Side-chain swaps in a nanobody against a fish UPAR/Ly6 protein

A surface rich in leucine, valine, phenylalanine and proline gives a binder few polar side chains to hold, so recognition must depend largely on fitting nonpolar shapes together. That was the problem at this site on a UPAR/Ly6 domain-containing protein from ray-finned fish (Actinopterygii), where an arginine and an aspartate sat among mostly hydrophobic residues. Every structure and outcome described here was computed, and none was measured.

Target sequence: MKVACFSLLLLLACSFGEALKCNNCIVKGCRNTVETCRPDFDACISAIFLPPAPPLFFRRCINKSDCLLLAGTPVINAQCCYTDRCN

Starting nanobody (VHH, 120 residues): EVQLVESGGGLVKPGGSLRLSCAASGFTFSNWRLAWFRQAPGKEREFVSAIDSGGNTYYADSVKGRFTISRDNAKNSLYLQMNSLRAEDTAVYYCAAIRGDEDNGLDLYWGQGTLVTVSS

Co-folded model of the target and the binder:
Amino acid sequence: MKVACFSLLLLLACSFGEALKCNNCIVKGCRNTVETCRPDFDACISAIFLPPAPPLFFRRCINKSDCLLLAGTPVINAQCCYTDRCN
Amino acid sequence: EVQLVESGGGLVKPGGSLRLSCAASGFTFSNWRLAWFRQAPGKEREFVSAIDSGGNTYYADSVKGRFTISRDNAKNSLYLQMNSLRAEDTAVYYCAAIRGDEDNGLDLYWGQGTLVTVSS
């Protein structure tokens, strides 16, 4: 399976066969761990709540649609990315 | 278990009003950010309004001045008063709850939605 990933067409097959990995962290200055995403989680999120909330920092696996919705929500500053440990 | 149940959707003529409700169970509202989203047929789900734990309110530009979000923490309920409704407000409306704290991290919960149709 992994050997078949040398062509541009096989890049799609690679993403088909591999789970996304995201950093996982719930406090500012935290030691990141690596979360292997469930199949329906196809994005990494990096987020902080805006005032008056405490400035807690969050990194985890999430599905892409929820990530994009949070990124458009004014109560939270969220950024989405789609490659291993990009957050 | 966290559950969110929307109600109050229906058919209304342009210029009319509806009040949506979202009842929560399995958590206490007070520390959560709450929001309404909507999804029109054939479109992506989009932000409508939010209210934070301090009571500050936020609105998409398309609904400012027409919609009012509110919460009742004692009843674990979120509301959306929709006035001056237009055909473009036709959508399934979703309640969302956003948790963020040191113990539980970031979580997002969705209701099942309630349909609002604005039509002559």

Residues are numbered sequentially along each chain, without an antibody numbering scheme. In the starting model, the binder's framework residues Phe37, Arg45 and Trp110 gathered around Leu69 on a target helix, while binder Phe47 and Tyr58 covered the target loop from Thr73 to Val75. CDR3 reached the target's strands, meeting Phe49, Leu56, Phe58 and Arg60. All swaps were in the binder, and each variant was built from and compared with the reference, meaning the best design up to that point.

1. The binder with p.Arg33Leu/p.Ser53Ile/p.Asp101Asn was a stronger predicted hit than the starting design and became the reference. In CDR1, Arg33 had lain against target Phe49 and Val75, and leucine kept only Val75. In CDR2, Ile53 reached target Pro52 and Ala53, where serine had made no lasting contact. CDR3 position 101 stayed peripheral. Target Arg60 lost its salt bridge to binder Asp107, and its backbone hydrogen bond moved from binder Leu106 to Asn104. A less polar face plausibly suited the target's hydrophobic loops, although no swap was tested alone.

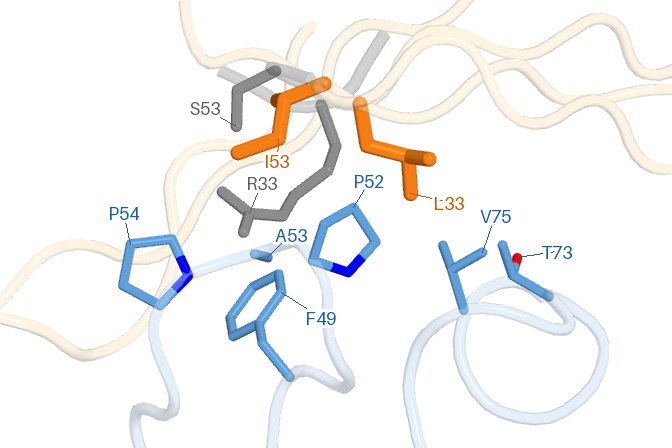
The swaps p.Arg33Leu/p.Ser53Ile, with old side chains in gray, new ones in orange, and target residues including Phe49, Pro52, Ala53 and Val75 in blue. Each close-up shows one of several predicted models, with close polar atoms joined by dashes; only those that persist from model to model count as bonds in the text.

2. The binder bearing p.Gly54Tyr/p.Gly100Ile/p.Gly105Val was predicted to stick to the target far worse than the reference. Gly54 in CDR2 had grazed target Pro52, and both CDR3 glycines had brushed target Phe49 and Leu56. The variant could not be placed reliably, so its contacts were unknown. Glycine allows tight turns and close approaches, which larger residues may have prevented.

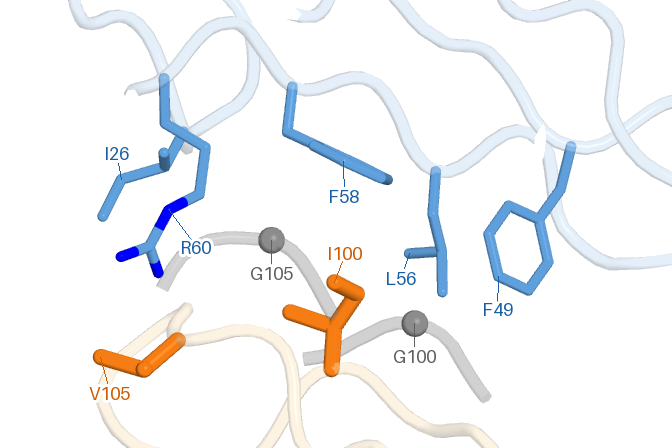
The swaps p.Gly100Ile/p.Gly105Val beside target Ile26, Phe49, Leu56 and Phe58.

3. The thing to know about p.Leu108Arg is that it greatly weakened the modelled interaction. Leu108 in CDR3 had rested against Asp66 on the target helix. Arginine might seem a natural partner for that acid, yet no dependable binding arrangement emerged. This lone swap suggested that leucine's fit mattered more than a possible charge pair.

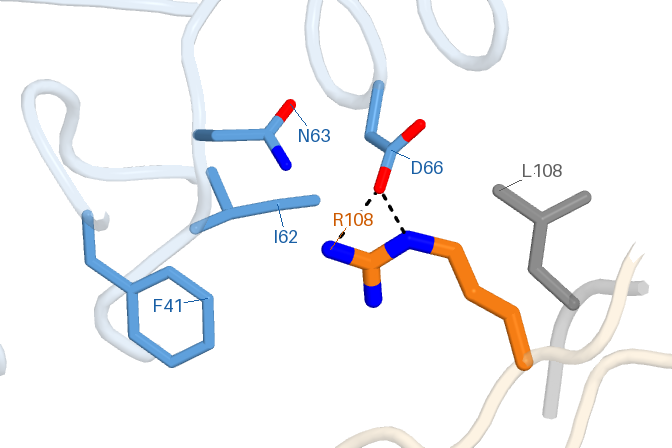
The swap p.Leu108Arg near target Phe41, Ile62, Asn63 and Asp66.

4. With p.Gly54Val, the binder was a stronger computed hit and took over as the reference. Glycine had only skimmed target Pro52, whereas valine packed against it, though neighbouring binder Ile53 gave up target Ala53. A compact hydrophobic side chain probably helped by covering more of the proline ring.

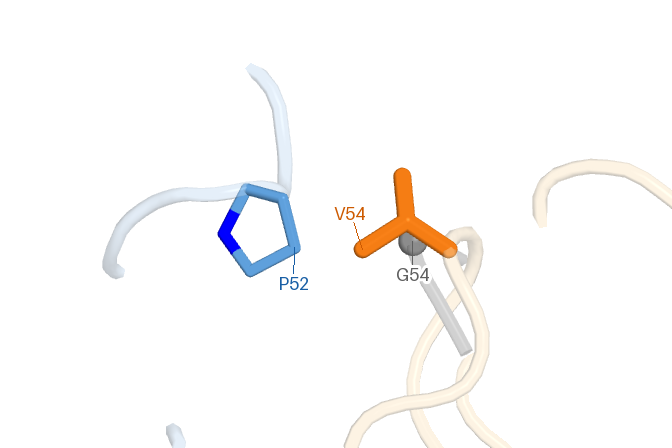
The swap p.Gly54Val next to target Pro52.

5. The variant bearing p.Asp52Gln/p.Asp103Trp/p.Asn104Asp was expected to stick far worse than the reference. Gln52 in CDR2 kept target Pro52 and added Val75, while Trp103 in CDR3 only grazed target Ile26, as aspartate had. Asp104 retained the backbone hydrogen bond to target Arg60 and added a salt bridge. Binder Ile53 lost target Pro52, but the contacts, mostly gains, did not explain so large a drop.

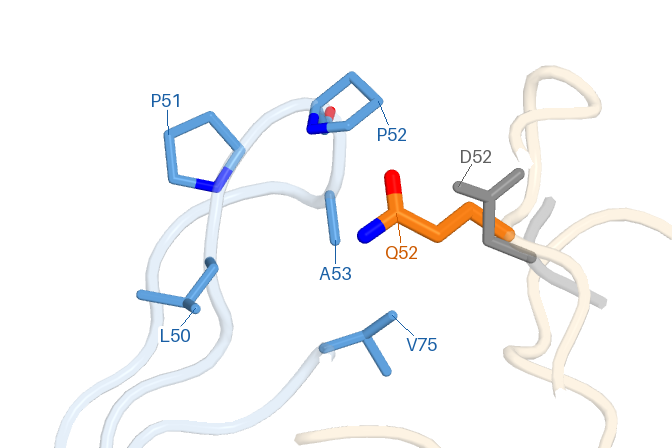
The swap p.Asp52Gln with target Leu50 to Ala53 and Val75.

6. The predicted effect of p.Asp52Thr/p.Gly100Asn/p.Glu102Asp was a much weaker interaction. Binder Asp52 had leaned on target Pro52, and in CDR3, Glu102 had met target Val27 while Gly100 lay near the target's strands. No trustworthy complex was obtained. The shorter reach of aspartate or crowding at position 100 could have contributed.

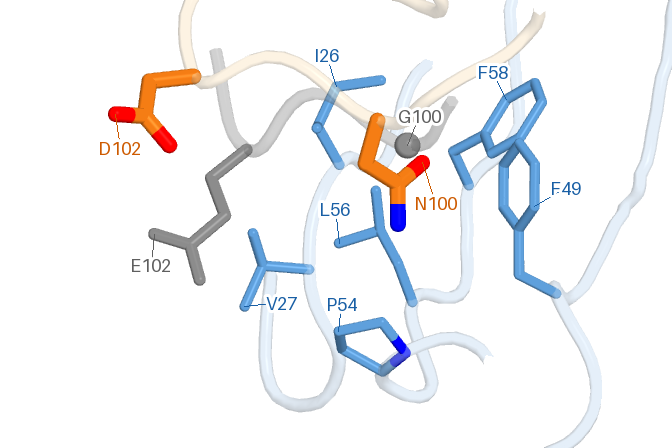
The swaps p.Gly100Asn/p.Glu102Asp, overlaid on the reference pose near target Val27, Phe49 and Leu56.

7. The binder with p.Asp52Val/p.Asp103Ile/p.Leu106Trp was a far weaker predicted hit than the reference. Leu106 in CDR3 had touched target Phe58 and Leu70, and tryptophan extended this to Phe49, Arg60 and Ile62. Val52 added target Val75, and Ile103 remained marginal. However, binder Leu33, Arg45 and Ile53 lost target Ile76, Leu69 and Pro52, respectively. Extra bulk in one place may have loosened the fit elsewhere.

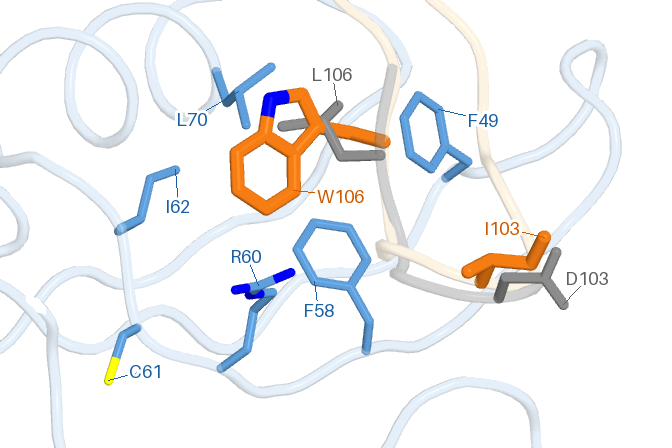
The swaps p.Leu106Trp/p.Asp103Ile with target Phe49, Phe58, Arg60, Ile62 and Leu70.

8. The binder bearing p.Leu34Met was computed to stick worse than the reference. Neither side chain at this CDR1 position touched the target steadily. Binder Glu102 gained target Leu56, but binder Leu33 and Ile98 lost target Ile76 and Leu70, respectively. Position 34 usually points into a nanobody's core, so methionine may have acted by shifting nearby loops.

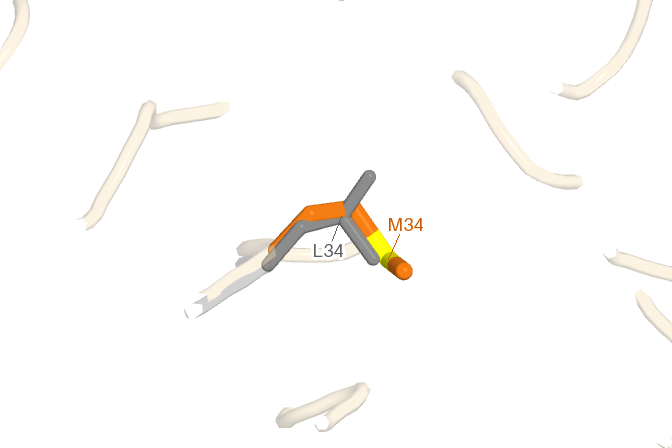
The swap p.Leu34Met, with no target residue close enough to draw.

9. Taken together, p.Asn31Asp/p.Leu34Met/p.Ile53Val weakened the predicted interaction. CDR1 positions 31 and 34 had no stable target contact before or after. Valine, one carbon smaller than isoleucine, no longer reached target Pro52, and binder Leu33 again lost target Ile76. Since Met34 had been unfavorable alone, the cost of the other swaps remained uncertain.

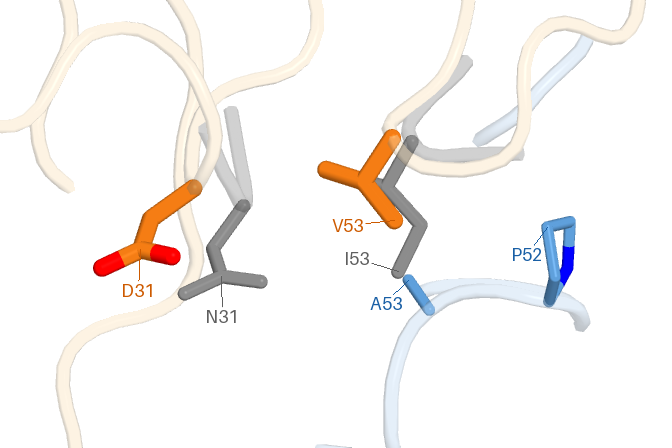
The swaps p.Ile53Val/p.Asn31Asp with target Pro52 and Ala53.

10. With p.Tyr58Asn/p.Gly100Arg/p.Asp103Tyr, the binder was a far weaker modelled hit than the reference. Tyr58 in CDR2 had covered target Pro74 and Val75, while Gly100 and Asp103 had made only glancing contacts. The variant found no convincing position on the target. Aromatic rings pack well on proline, so losing that ring was one possible cause, and fitting arginine in place of glycine was another.

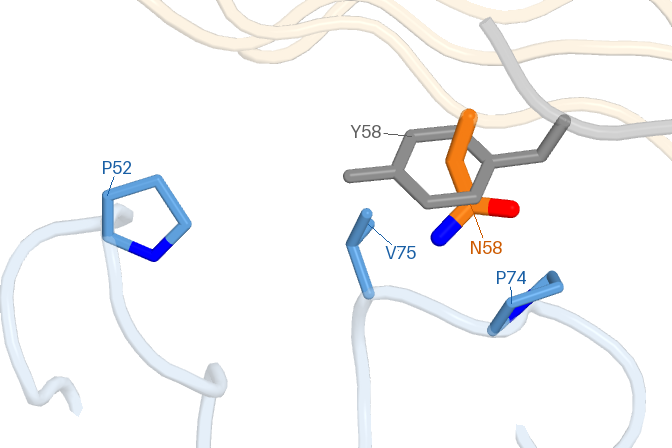
The swap p.Tyr58Asn beside target Pro52, Pro74 and Val75.

11. The binder carrying p.Asp52Arg/p.Ile53Met/p.Gly105Arg was predicted to hold the target far less well than the reference. Binder Asp52 and Ile53 had both met target Pro52, and Gly105 had skimmed target Ile26, Phe49, Leu56 and Phe58. The new complex was too uncertain to read, but long, charged arginines seemed poorly suited to either nonpolar patch.

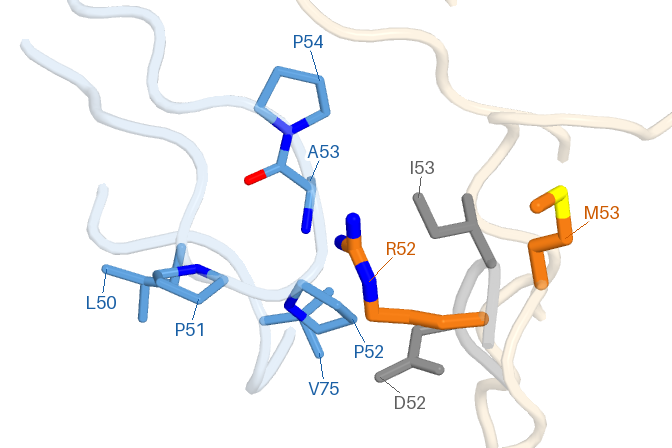
The swaps p.Asp52Arg/p.Ile53Met, superimposed on the reference pose beside target Leu50 to Pro54 and Val75.

12. The point about p.Asp52Ile/p.Tyr58Met/p.Asn104Phe is that it sharply weakened the computed interaction. In the reference, these positions had engaged target Pro52, the Pro74 loop and Arg60, respectively. No reliable geometry showed what replaced those contacts. All three swaps increased hydrophobicity, which suggested that nonpolar character without a matching shape was insufficient.

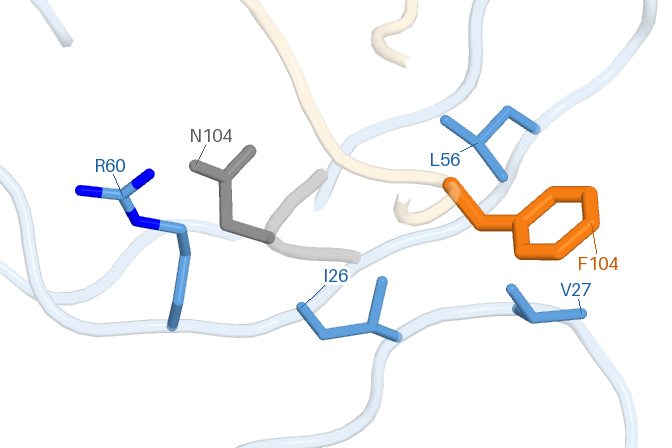
The swap p.Asn104Phe, laid over the reference pose near target Ile26, Val27, Leu56 and Arg60.

13. The binder with p.Ile98Ser/p.Gly100Ile/p.Gly105Ile was a much weaker predicted hit than the reference. Ile98 in CDR3 had packed against target Phe49 and Leu70, which a small, polar serine would struggle to cover. Both glycines near the target's strands also became branched residues that restrict the backbone. Either change could have mattered, as the variant's placement was unresolved.

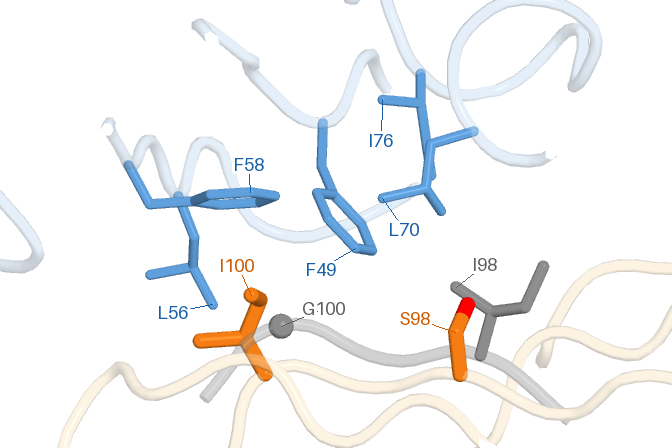
The swaps p.Gly100Ile/p.Ile98Ser with target Phe49, Leu56, Phe58, Leu70 and Ile76.

14. The variant bearing p.Tyr58Met/p.Glu102Ile/p.Gly105Ile was expected to stick far worse than the reference. It replaced the ring over target Pro74 and Val75, the glutamate against target Val27, and the glycine near target Phe58. Its own contacts could not be assigned with confidence. Met58 and Ile105 had each appeared in earlier losses, though never alone.

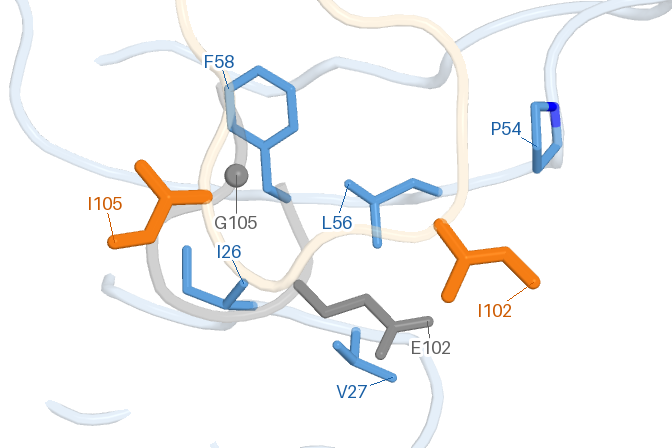
The swaps p.Gly105Ile/p.Glu102Ile, overlaid on the reference pose with target Ile26, Val27, Leu56 and Phe58.

15. The combination p.Val54Phe/p.Asn101Met/p.Asn104Glu greatly weakened the predicted interaction. Binder Val54 had sat against target Pro52, Asn101 had brushed target Ile26 and Leu56, and Asn104 had made a backbone hydrogen bond with target Arg60. No credible binding mode emerged. Phenylalanine may have been too large for valine's place, and offering target Arg60 an acid did not rescue the set.

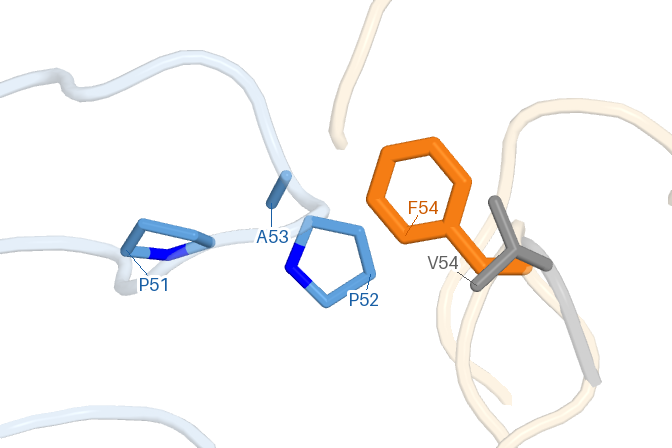
The swap p.Val54Phe, superimposed on the reference pose beside target Pro51, Pro52 and Ala53.

16. The binder with p.Asn31Asp/p.Trp32Tyr/p.Ile98Tyr was a stronger predicted hit and became the reference. CDR1 positions 31 and 32 still made no steady contact. Ile98 had touched target Phe49 and Leu70, whereas tyrosine packed against Phe49 and Thr73 and hydrogen-bonded to the backbone of target Pro74. Binder Leu33, Ala50 and Glu102 gained target Phe49, Pro74 and Leu56, respectively, while Leu33 lost target Ile76 and binder Leu106 lost target Leu70. A ring tipped with a hydroxyl plausibly suited a nonpolar patch edged by exposed backbone, but the CDR1 swaps may have contributed indirectly.

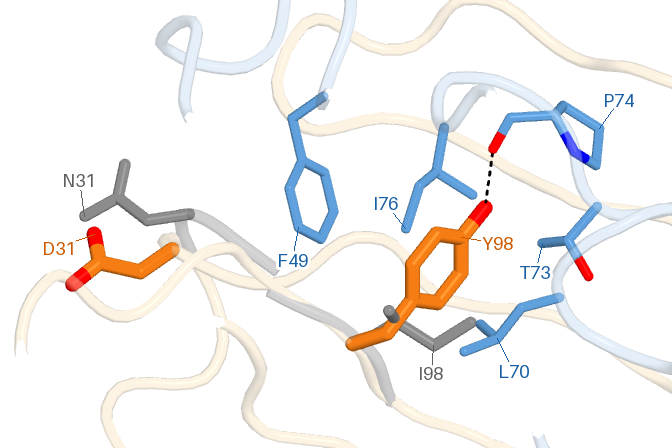
The swaps p.Ile98Tyr/p.Asn31Asp with target Phe49, Leu70, Thr73 and Pro74.

17. The binder bearing p.Ile53Glu/p.Tyr58Leu/p.Tyr98Asn was computed to stick far worse than the reference. The swaps put a charge where isoleucine had met target Pro52 and removed both tyrosines that had engaged target Pro74. Asparagine can form hydrogen bonds but lacks tyrosine's reach and flat face. Lost packing was a reasonable inference, although the variant could not be positioned with any certainty.

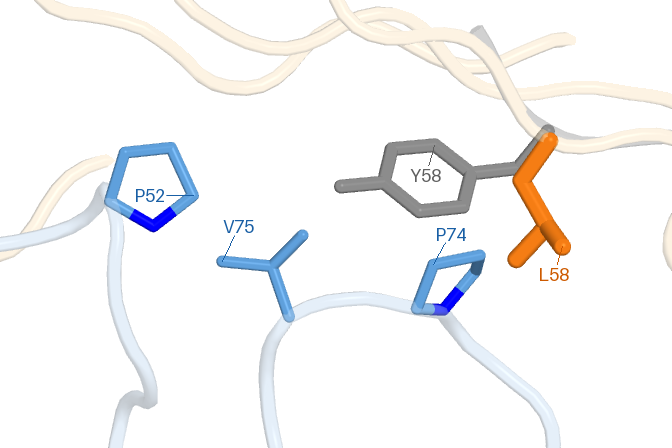
The swap p.Tyr58Leu, laid over the reference pose near target Pro52, Pro74 and Val75.

The best design overall was variant 16, which carried p.Asn31Asp/p.Trp32Tyr/p.Arg33Leu/p.Ser53Ile/p.Gly54Val/p.Ile98Tyr/p.Asp101Asn. It was predicted to bind far better than the starting nanobody, and its interface was modelled with confidence.

Final sequence: EVQLVESGGGLVKPGGSLRLSCAASGFTFSDYLLAWFRQAPGKEREFVSAIDIVGNTYYADSVKGRFTISRDNAKNSLYLQMNSLRAEDTAVYYCAAYRGNEDNGLDLYWGQGTLVTVSS

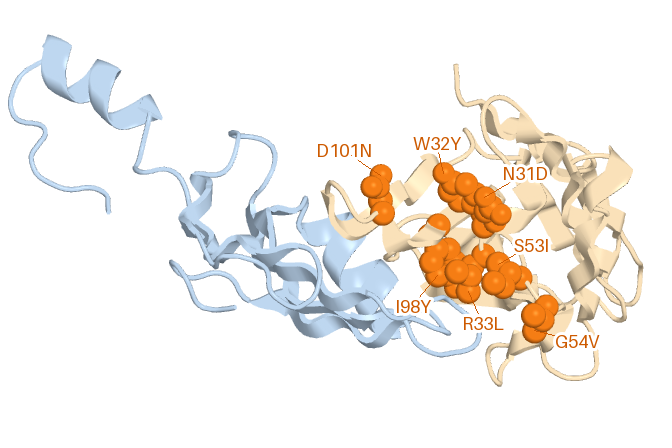
The whole final complex, with the target in pale blue, the binder in pale orange and the side chains that differ from the start as orange spheres.

Against this target, the predictions favored closely fitted nonpolar side chains supported by hydrogen bonds. On the binder, that meant Ile53 and Val54 beside Asp52 at target Pro52, Leu33 against target Phe49 and Val75, and tyrosines at 58 and 98 along the target's Pro74 loop. In CDR3, Glu102 lay against target Val27 and Leu56, Asn104 made the backbone hydrogen bond with target Arg60, and Leu106 covered target Phe49 and Phe58. Binder Phe37, Arg45, Leu108 and Trp110 held the target helix at Asp66 and Leu69, while binder Phe47 and Ala50 met target Pro74. Of the retained swaps, only p.Gly54Val was shown to improve the prediction on its own.

The predictions argued most directly against arginine at binder position 108 and, less strongly, methionine at 34. Every variant that replaced binder Asp52, Tyr58, Gly100, Asp103, Asn104 or Gly105 also fared far worse, although always with other swaps present. The favored course was to keep the CDR3 glycines, add modest hydrophobic bulk at position 54, and avoid treating a new salt bridge or a broader patch of contact as sufficient evidence of a better binder.